Student: The target is an antitoxin VbhA domain-containing protein from Pseudomonadaceae, with this sequence: MTGTQVRQQLLEAEARTWLRKGYTSPERIEELREFIGKKRGSAAVEQLVEEMRRQWGRRRDWLTPGGDGA

The starting binder is an antibody Fv, with heavy (HC) and light (LC) chains each numbered sequentially: VH: EVKLEESGGGLVQPGGSMKLSCVASGITFSDSAMSWVRQSPEKGLEWVAEILKKSMGYATHYAASVKGRFTISRDDSKSSVYLQMNNLRPEDTGIYYCTTDSKPSGAMEYWGQGTSLTVSS VL: DIVLTQSPASLAVSLGQRATISCRASESASGNIFLEMNWFQQRPGQPPKLLIYAVSSLNSGVPARFSGSGSGTDFSLNIHPMEEDDTAMYFCQQDRDDVWTFGGGTKLEIK

Co-folded model of the target and the binder:
């Protein structure tokens, strides 16, 4: 596994973590932009948000239904 | 080449039952979520049901209009997805397509040719 | 419930001109900002064919004269220049709340 593959896997996992926490609304994403932007800069936060968009579109591959029983 | 082939449609009376089948090739079926979509002149395209892959527990979701009457299932060893339809109504009439997504946005990239269901007296 | 409203229902466009088809989601984007629009073409007697996914990404083999745009609740499909083979039905589609919703369709033909 290359260094680029490791960094991409970490980005995907981070994106999924924020999505599991319910970070999908404008207000929640603004909170994320402020938090991550202050720590890692605007380029990093936009990379993360764009990965969250990709992972949301693929959520049937990884997102278990949260508390919704059959 | 990806190929989805539906079968099992036909004419059925209201209140009757029908089971549709779809066989897939050219994809890694066990890694794919599968769906049924129907089409009629009156209602256009309507998503009916989905079934997720094994690693997602084969979770199912249904459109409100069919919930409790239709059951989606799959057999990964046969690369097949099924739709058991019970208590059929005239508004269930249409062409039934099986579909799968392979794009990040949940877009249904691959479609079969469809199988026709007519619910009429 | 999500409703996708396409407009117009029918459109006639001269060869070489621009065709624009709109799709509006019934609810504001106050919930999820990651919702994206997909577009399909359907010729008579055929299943739908994916044209555009994720708002603006062309599916493999789709000519560059097709393009998509939009955000929030308002999305568009553009065809420029219009060609004879573009006569078909066009549908928008969105995946929201674990349901798939399609627009009612737009019939596009040569004027």
């Amino acid at each position: 596994m290359t260094g680029t593959q490791v960094r991409q896997q970490l980005l995907e996992a981070e994106a999924r973590t924020w999505l599991r926490k319910g970070y999908t609304s404008p207000e929640r994403i603004e909170e994320l932009r402020e938090f991550i932007g202050k720590k890692r800069g605007s380029a990093a936060v936009e990379q993360l948000v764009e990965e969250m968009r990709r992972q949301w579109g693929r959520r049937r591959d990884w997102l278990t239904p949260g508390g919704d029983g059959a | 080449e990806v190929k989805l082939e539906e079968s099992g449609g036909g004419l059925v009376q209201p209140g009757g039952s029908m089971k549709l089948s779809c066989v897939a090739s050219g994809i890694t079926f066990s890694d794919s979520a599968m769906s049924w979509v129907r089409q009629s002149p009156e209602k256009g395209l309507e998503w009916v049901a989905e079934i997720l892959k094994k690693s997602m527990g084969y979770a199912t979701h249904y459109a409100a209009s069919v919930k409790g009457r239709f059951t989606i299932s799959r057999d990964d060893s046969k690369s097949s997805v099924y739709l058991q339809m019970n208590n059929l109504r005239p508004e269930d009439t249409g062409i039934y397509y099986c579909t799968t997504d392979s794009k990040p946005s949940g877009a249904m990239e691959y479609w079969g040719q469809g199988t026709s269901l007519t619910v009429s007296s | 419930d999500i409703v996708l409203t396409q407009s117009p229902a029918s459109l006639a466009v001269s060869l070489g001109q621009r065709a624009t088809i709109s799709c509006r989601a019934s609810e504001s984007a106050s919930g999820n900002i990651f919702l994206e629009m997909n577009w399909f073409q359907q010729r008579p007697g055929q299943p739908p064919k994916l044209l555009i996914y994720a708002v603006s990404s062309l599916n493999s083999g789709v000519p560059a004269r097709f393009s998509g745009s939009g955000s929030g609740t308002d999305f568009s499909l553009n065809i420029h220049p219009m060609e004879e083979d573009d006569t078909a039905m066009y549908f928008c589609q969105q995946d929201r709340d674990d349901v798939w919703t399609f627009g009612g369709g737009t019939k596009l033909e040569i004027k």

Where does it sit?

Tutor: On a largely helical, arginine-rich site. LC CDR1 meets a patch including target L19, T24, I29 and W56, LC CDR3 faces R59 and R60, and HC CDR2 covers R60 through T64. All structures and binding outcomes here are computed predictions, with nothing measured experimentally.

Student: What's HC P104Y likely to do to binding?

Tutor: Likely nothing. The CDR3 proline only grazes target R58, while tyrosine lies against R54. Aromatic rings often suit arginine, but this contact isn't enough to displace the starting design.

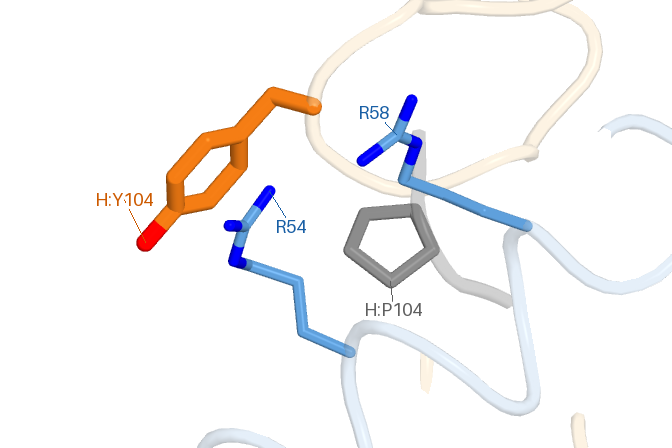
HC P104Y near target R54 and R58, with the old side chain gray, the new one orange and target residues blue. Each close-up shows one of several predicted models, with close polar atoms joined by dashes; a bond that most other predictions lack is treated as absent in the text.

Student: Will HC P104Y with S105H engage the target more strongly?

Tutor: Yes, the prediction is stronger, making this variant the current lead. The tyrosine now also hydrogen-bonds to target R54. HC S105 skims G57, whereas histidine brushes R54 and R58 too. Since tyrosine alone is neutral, histidine seems to matter, perhaps by helping to seat its neighbor.

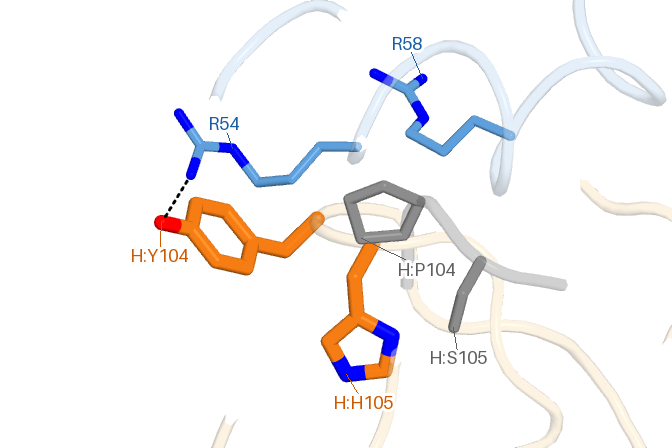
HC P104Y and S105H beside target R54 and R58.

Student: Does binding rise after HC K53P with LC N32S and V99G?

Tutor: No, predicted binding falls sharply. Proline in HC CDR2 loses lysine's hydrogen bond to the backbone of target D61, and the shorter serine in LC CDR1 hardly reaches T24 and W56. LC position 99 stays marginal to R60. Either loss could hurt, as could altered loop flexibility.

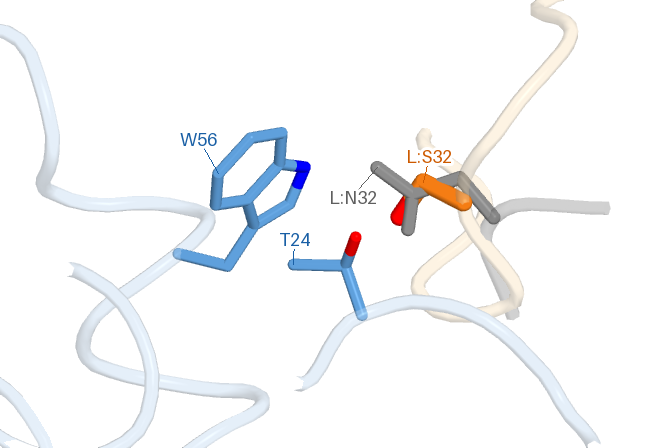
LC N32S with target T24 and W56.

Student: True or false: relative to the current lead, HC L52Q would favor binding.

Tutor: False; it is predicted to disfavor binding. This CDR2 leucine rests against target R60. Glutamine hydrogen-bonds to that residue's backbone instead, and HC E50 also stops packing there. I infer that nonpolar cover for the arginine is worth more than the new bond.

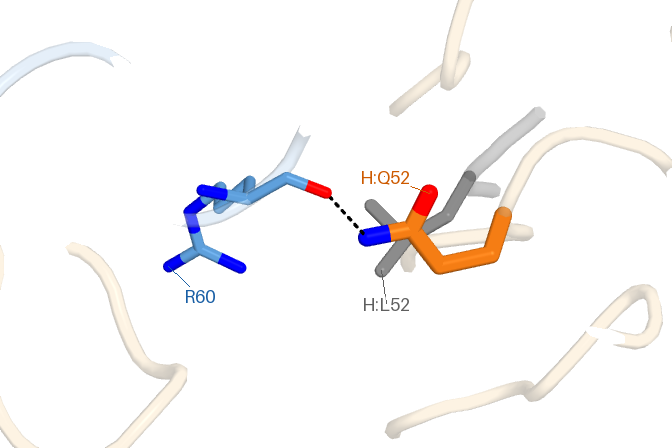
HC L52Q next to target R60.

Student: Are HC A33L and M56R with LC E36Q tolerated without loss of affinity?

Tutor: Yes, and predicted affinity even improves, so all three join the current lead. Leucine in HC CDR1 reaches target R60, where alanine has no lasting contact. Arginine keeps methionine's contacts with D61 and W62 and hydrogen-bonds to the L63 backbone. In LC CDR1, glutamate only grazes R53, while glutamine bonds to its backbone and meets G57. Each looks useful, but the credit can't be divided.

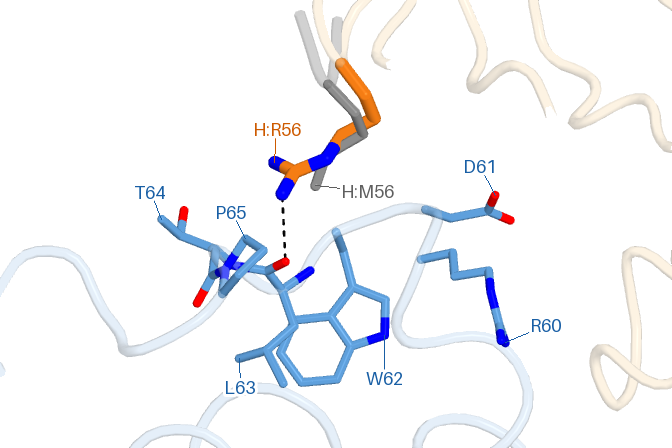
HC M56R along target R60 through P65.

Student: Suppose I say LC D98N would impair recognition. True?

Tutor: Not true; predicted recognition stays steady. Both side chains at this CDR3 position only skim target R60, so the charge seems dispensable. The current lead stays.

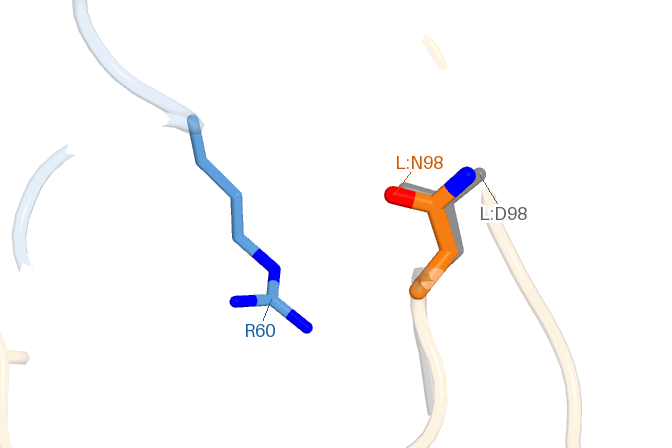
LC D98N near target R60.

Student: What's HC Y104W likely to do to binding?

Tutor: Likely very little. Tryptophan still lies against target R54 and reaches Q8, but gives up tyrosine's hydrogen bond. The changes may offset each other, and tyrosine stays.

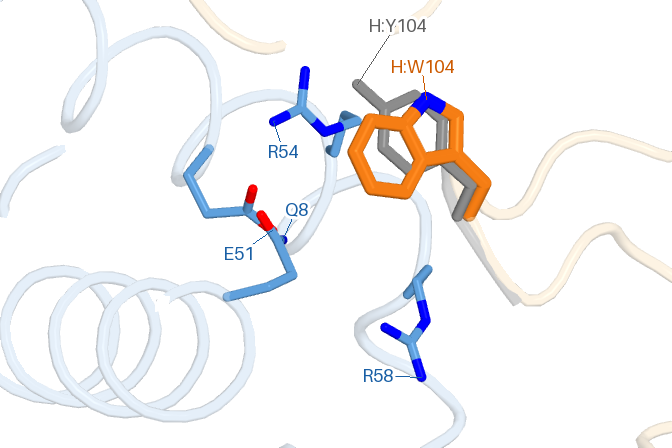
HC Y104W among target Q8, E51, R54 and R58.

Student: Will LC F34I with W100Q let the binder engage more strongly?

Tutor: No, less strongly, by the prediction. LC F34 nestles among target L19, T24, I29, V49, M52, R53 and W56, and isoleucine loses L19, I29 and V49. In CDR3, glutamine scarcely reaches R60, which tryptophan covers. Both mutations remove aromatic packing, so either could be responsible.

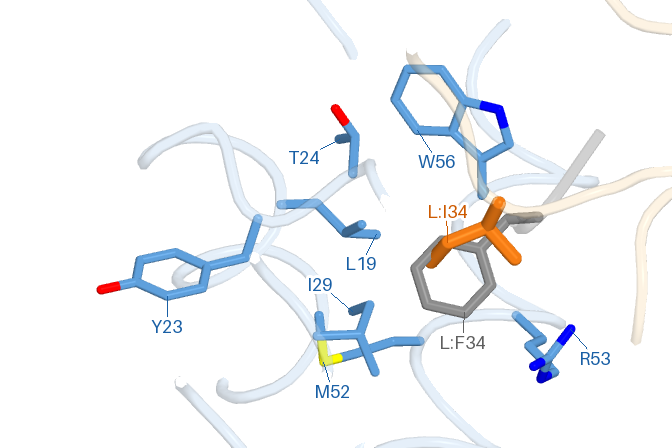
LC F34I amid target L19, Y23, T24, I29, M52, R53 and W56.

Student: Does binding rise after HC Y104V with LC D95K?

Tutor: No, predicted binding falls steeply, and the complex is too uncertain to read new contacts from. Valine removes the ring that meets target R54. Lysine puts positive charge where the CDR3 aspartate forms salt bridges with R59 and R60. Repulsion is plausible, though this variant doesn't isolate it.

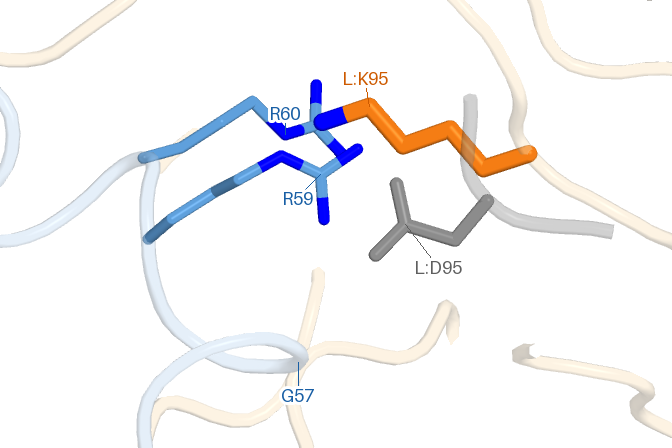
LC D95K with target G57, R59 and R60.

Student: True or false: LC L35E would favor binding.

Tutor: True, as predicted, and it enters the current lead. The CDR1 leucine has no consistent target contact, and glutamate only brushes R53. Negative charge may suit this basic surface, but the contacts don't really explain the gain.

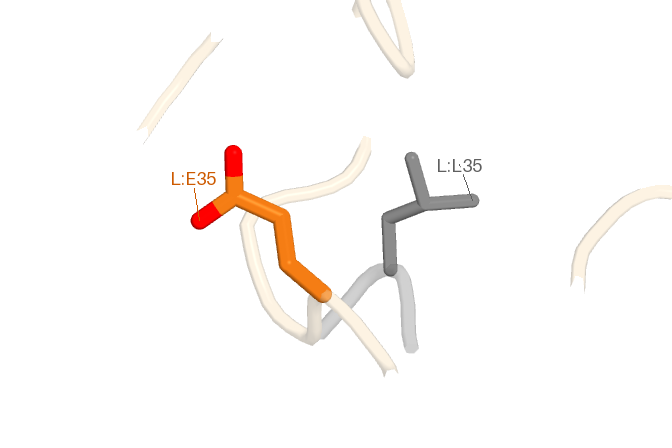
LC L35E, with no target residue close enough to be drawn.

Student: Are HC S102D and LC N32Y tolerated without loss of affinity?

Tutor: No, much predicted affinity is lost. In HC CDR3, serine grazes target R58, while aspartate finds no steady partner. Tyrosine leaves asparagine's place against T24 and W56 for V49 and R53, hydrogen-bonding to target E50. HC R56 also loses a bond to the R60 backbone. The bulky ring may disturb the fit, but the aspartate could contribute.

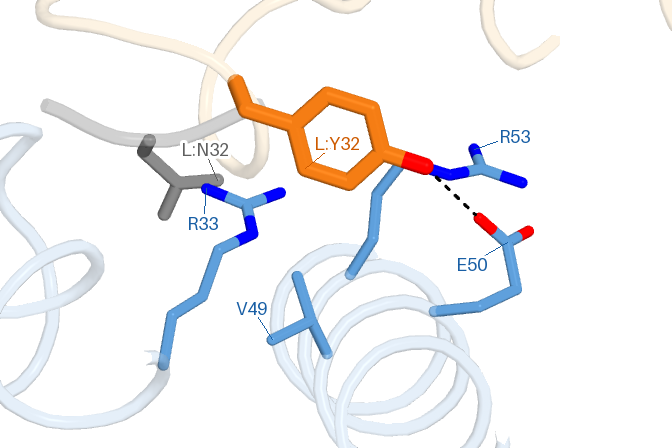
LC N32Y with target R33, V49, E50 and R53.

Student: Would HC L33I with LC D95L and R96K impair recognition?

Tutor: Yes, recognition is predicted to suffer. Isoleucine still meets target R60, although HC L52 no longer does. Leucine at LC 95 touches R60 but forfeits the salt bridges to it and R59, and LC R96K loses a faint R59 contact. The missing salt bridges are my main suspect.

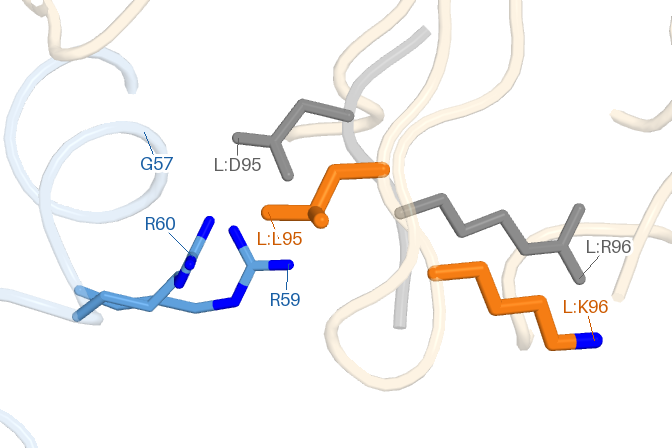
LC D95L and R96K near target G57, R59 and R60.

Student: What are HC G57N and LC D98N likely to do together?

Tutor: Likely nothing, so neither is kept. HC 57, in CDR2, makes no lasting target contact either way, and LC 98 remains at the fringe of target R59 and R60.

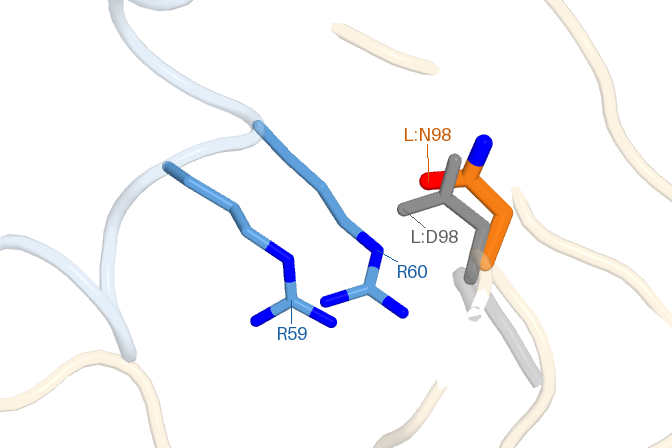
LC D98N beside target R59 and R60.

Student: Will LC I33V with D97N engage the target more strongly?

Tutor: No, about as strongly in the prediction. Valine in CDR1 keeps the backbone-to-backbone hydrogen bond with target T24 and contact with P26, but loses I29 and a bond to R53. In CDR3, position 97 only grazes R59 either way. The current lead is unchanged.

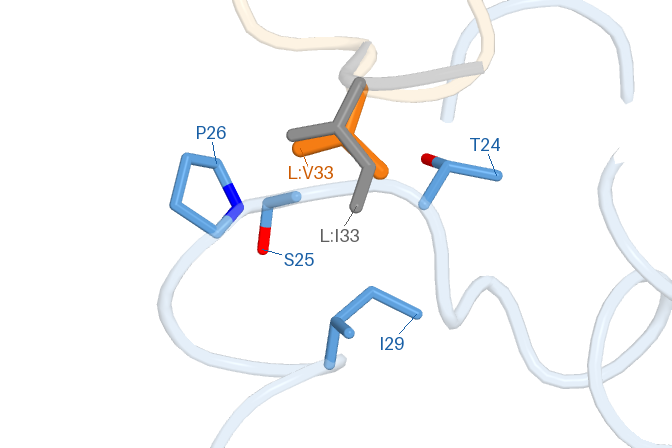
LC I33V with target T24, S25, P26 and I29.

Student: Does binding rise after LC A54D with D97Y?

Tutor: No, it is predicted to fall. In CDR2, aspartate sits against target R53 as alanine does, without gaining a salt bridge, and tyrosine loses the faint R59 contact. HC H105 also slips from R54, and LC Q36 from G57. A charge in close quarters may be costly, but so might the tyrosine.

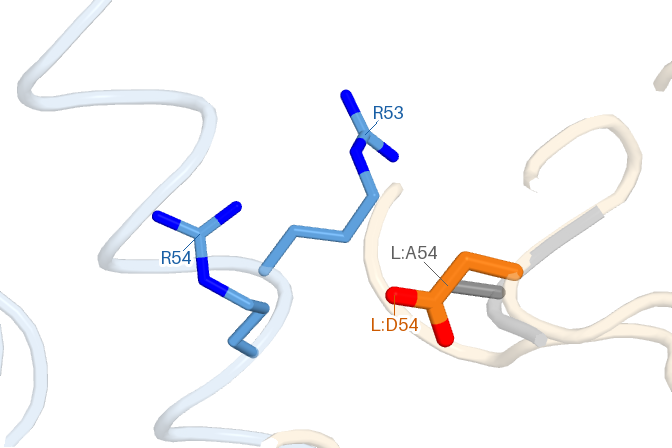
LC A54D beside target R53 and R54.

Student: True or false: LC D95E would favor binding.

Tutor: False; the prediction is weaker binding. Glutamate keeps the salt bridges to target R59 and R60 and adds packing against R60, so the contacts don't account for the loss. Perhaps aspartate's shorter reach fits better, making length matter as well as charge.

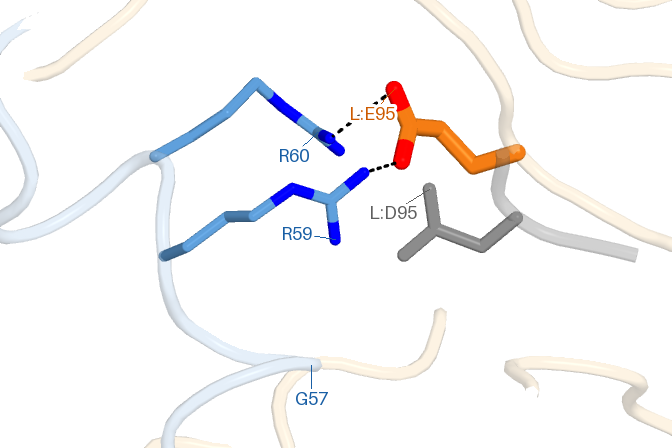
LC D95E with target G57, R59 and R60.

Student: Is LC I33V alone tolerated without loss of affinity?

Tutor: Yes, with predicted affinity unchanged, so isoleucine stays. Valine trades contact with target I29 for S25, while its backbone still bonds to T24 and R53. The extra carbon of isoleucine appears optional.

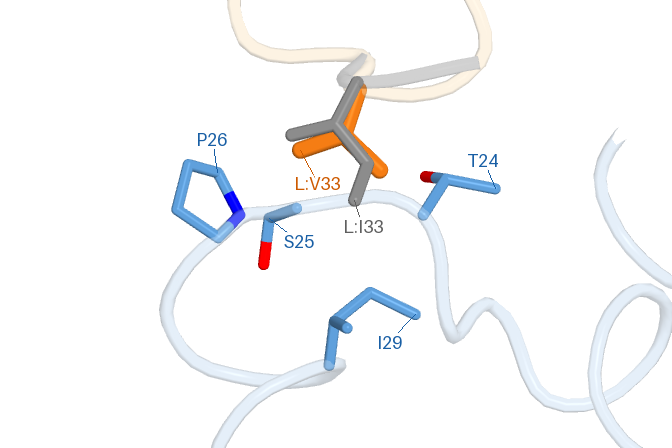
LC I33V alongside target T24, S25, P26 and I29.

Student: Suppose I say LC A29S, I33V and D98N would impair recognition. True?

Tutor: Not true; predicted recognition holds steady. CDR1 position 29 has no regular target contact either way. Valine keeps the backbone bond to target T24, though not those contacts with I29 and R53 that isoleucine makes, and position 98 still skims R59 and R60. None is carried forward.

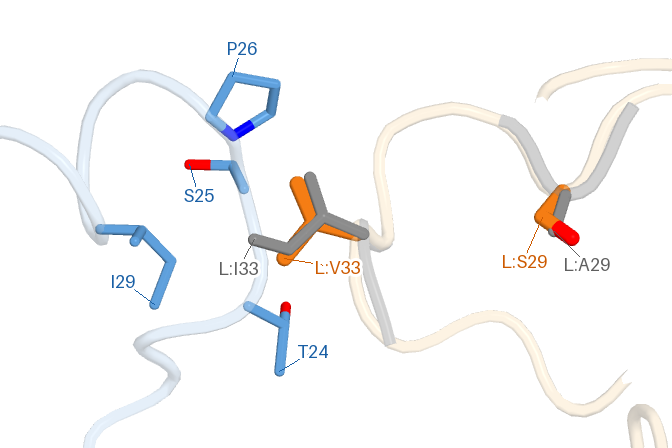
LC I33V and A29S, shown with target T24, S25, P26 and I29.

Student: Which design is best overall?

Tutor: The one carrying HC A33L, M56R, P104Y and S105H with LC L35E and E36Q. It is predicted to bind far better than the start, with a confidently modelled interface.

Its sequence is: VH: EVKLEESGGGLVQPGGSMKLSCVASGITFSDSLMSWVRQSPEKGLEWVAEILKKSRGYATHYAASVKGRFTISRDDSKSSVYLQMNNLRPEDTGIYYCTTDSKYHGAMEYWGQGTSLTVSS VL: DIVLTQSPASLAVSLGQRATISCRASESASGNIFEQMNWFQQRPGQPPKLLIYAVSSLNSGVPARFSGSGSGTDFSLNIHPMEEDDTAMYFCQQDRDDVWTFGGGTKLEIK

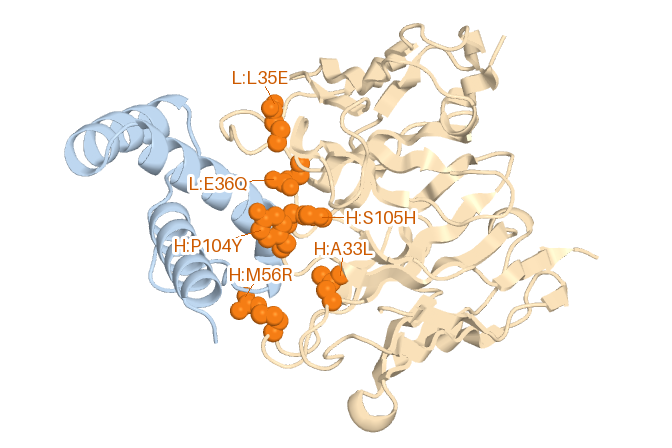
The whole final complex, with the target pale blue, the binder pale orange and side chains that differ from the start as orange spheres.

Student: So what does this target want from a binder?

Tutor: The predictions favor surrounding target R60 with nonpolar side chains, HC L33 and L52 and LC W100, plus charged partners, HC E50 and specifically aspartate at LC 95, which also holds R59. HC K53 and R56 supply long, basic side chains for the stretch around target D61.

At the target's hydrophobic patch, they favor aromatic LC F34, flanked by asparagine at 32 and isoleucine or valine at 33. Near target R53, they favor LC E35 and a hydrogen-bonding Q36. Target R54 suits tyrosine or tryptophan at HC 104, with H105 alongside.

They disfavor glutamine at HC 52 and glutamate at LC 95. On evidence from combined mutations only, also avoid removing the LC 95 charge, shrinking the aromatics, resizing LC N32 or putting proline at HC 53. Don't expect an acid to help just because arginines are near: the predictions reward it only in particular places.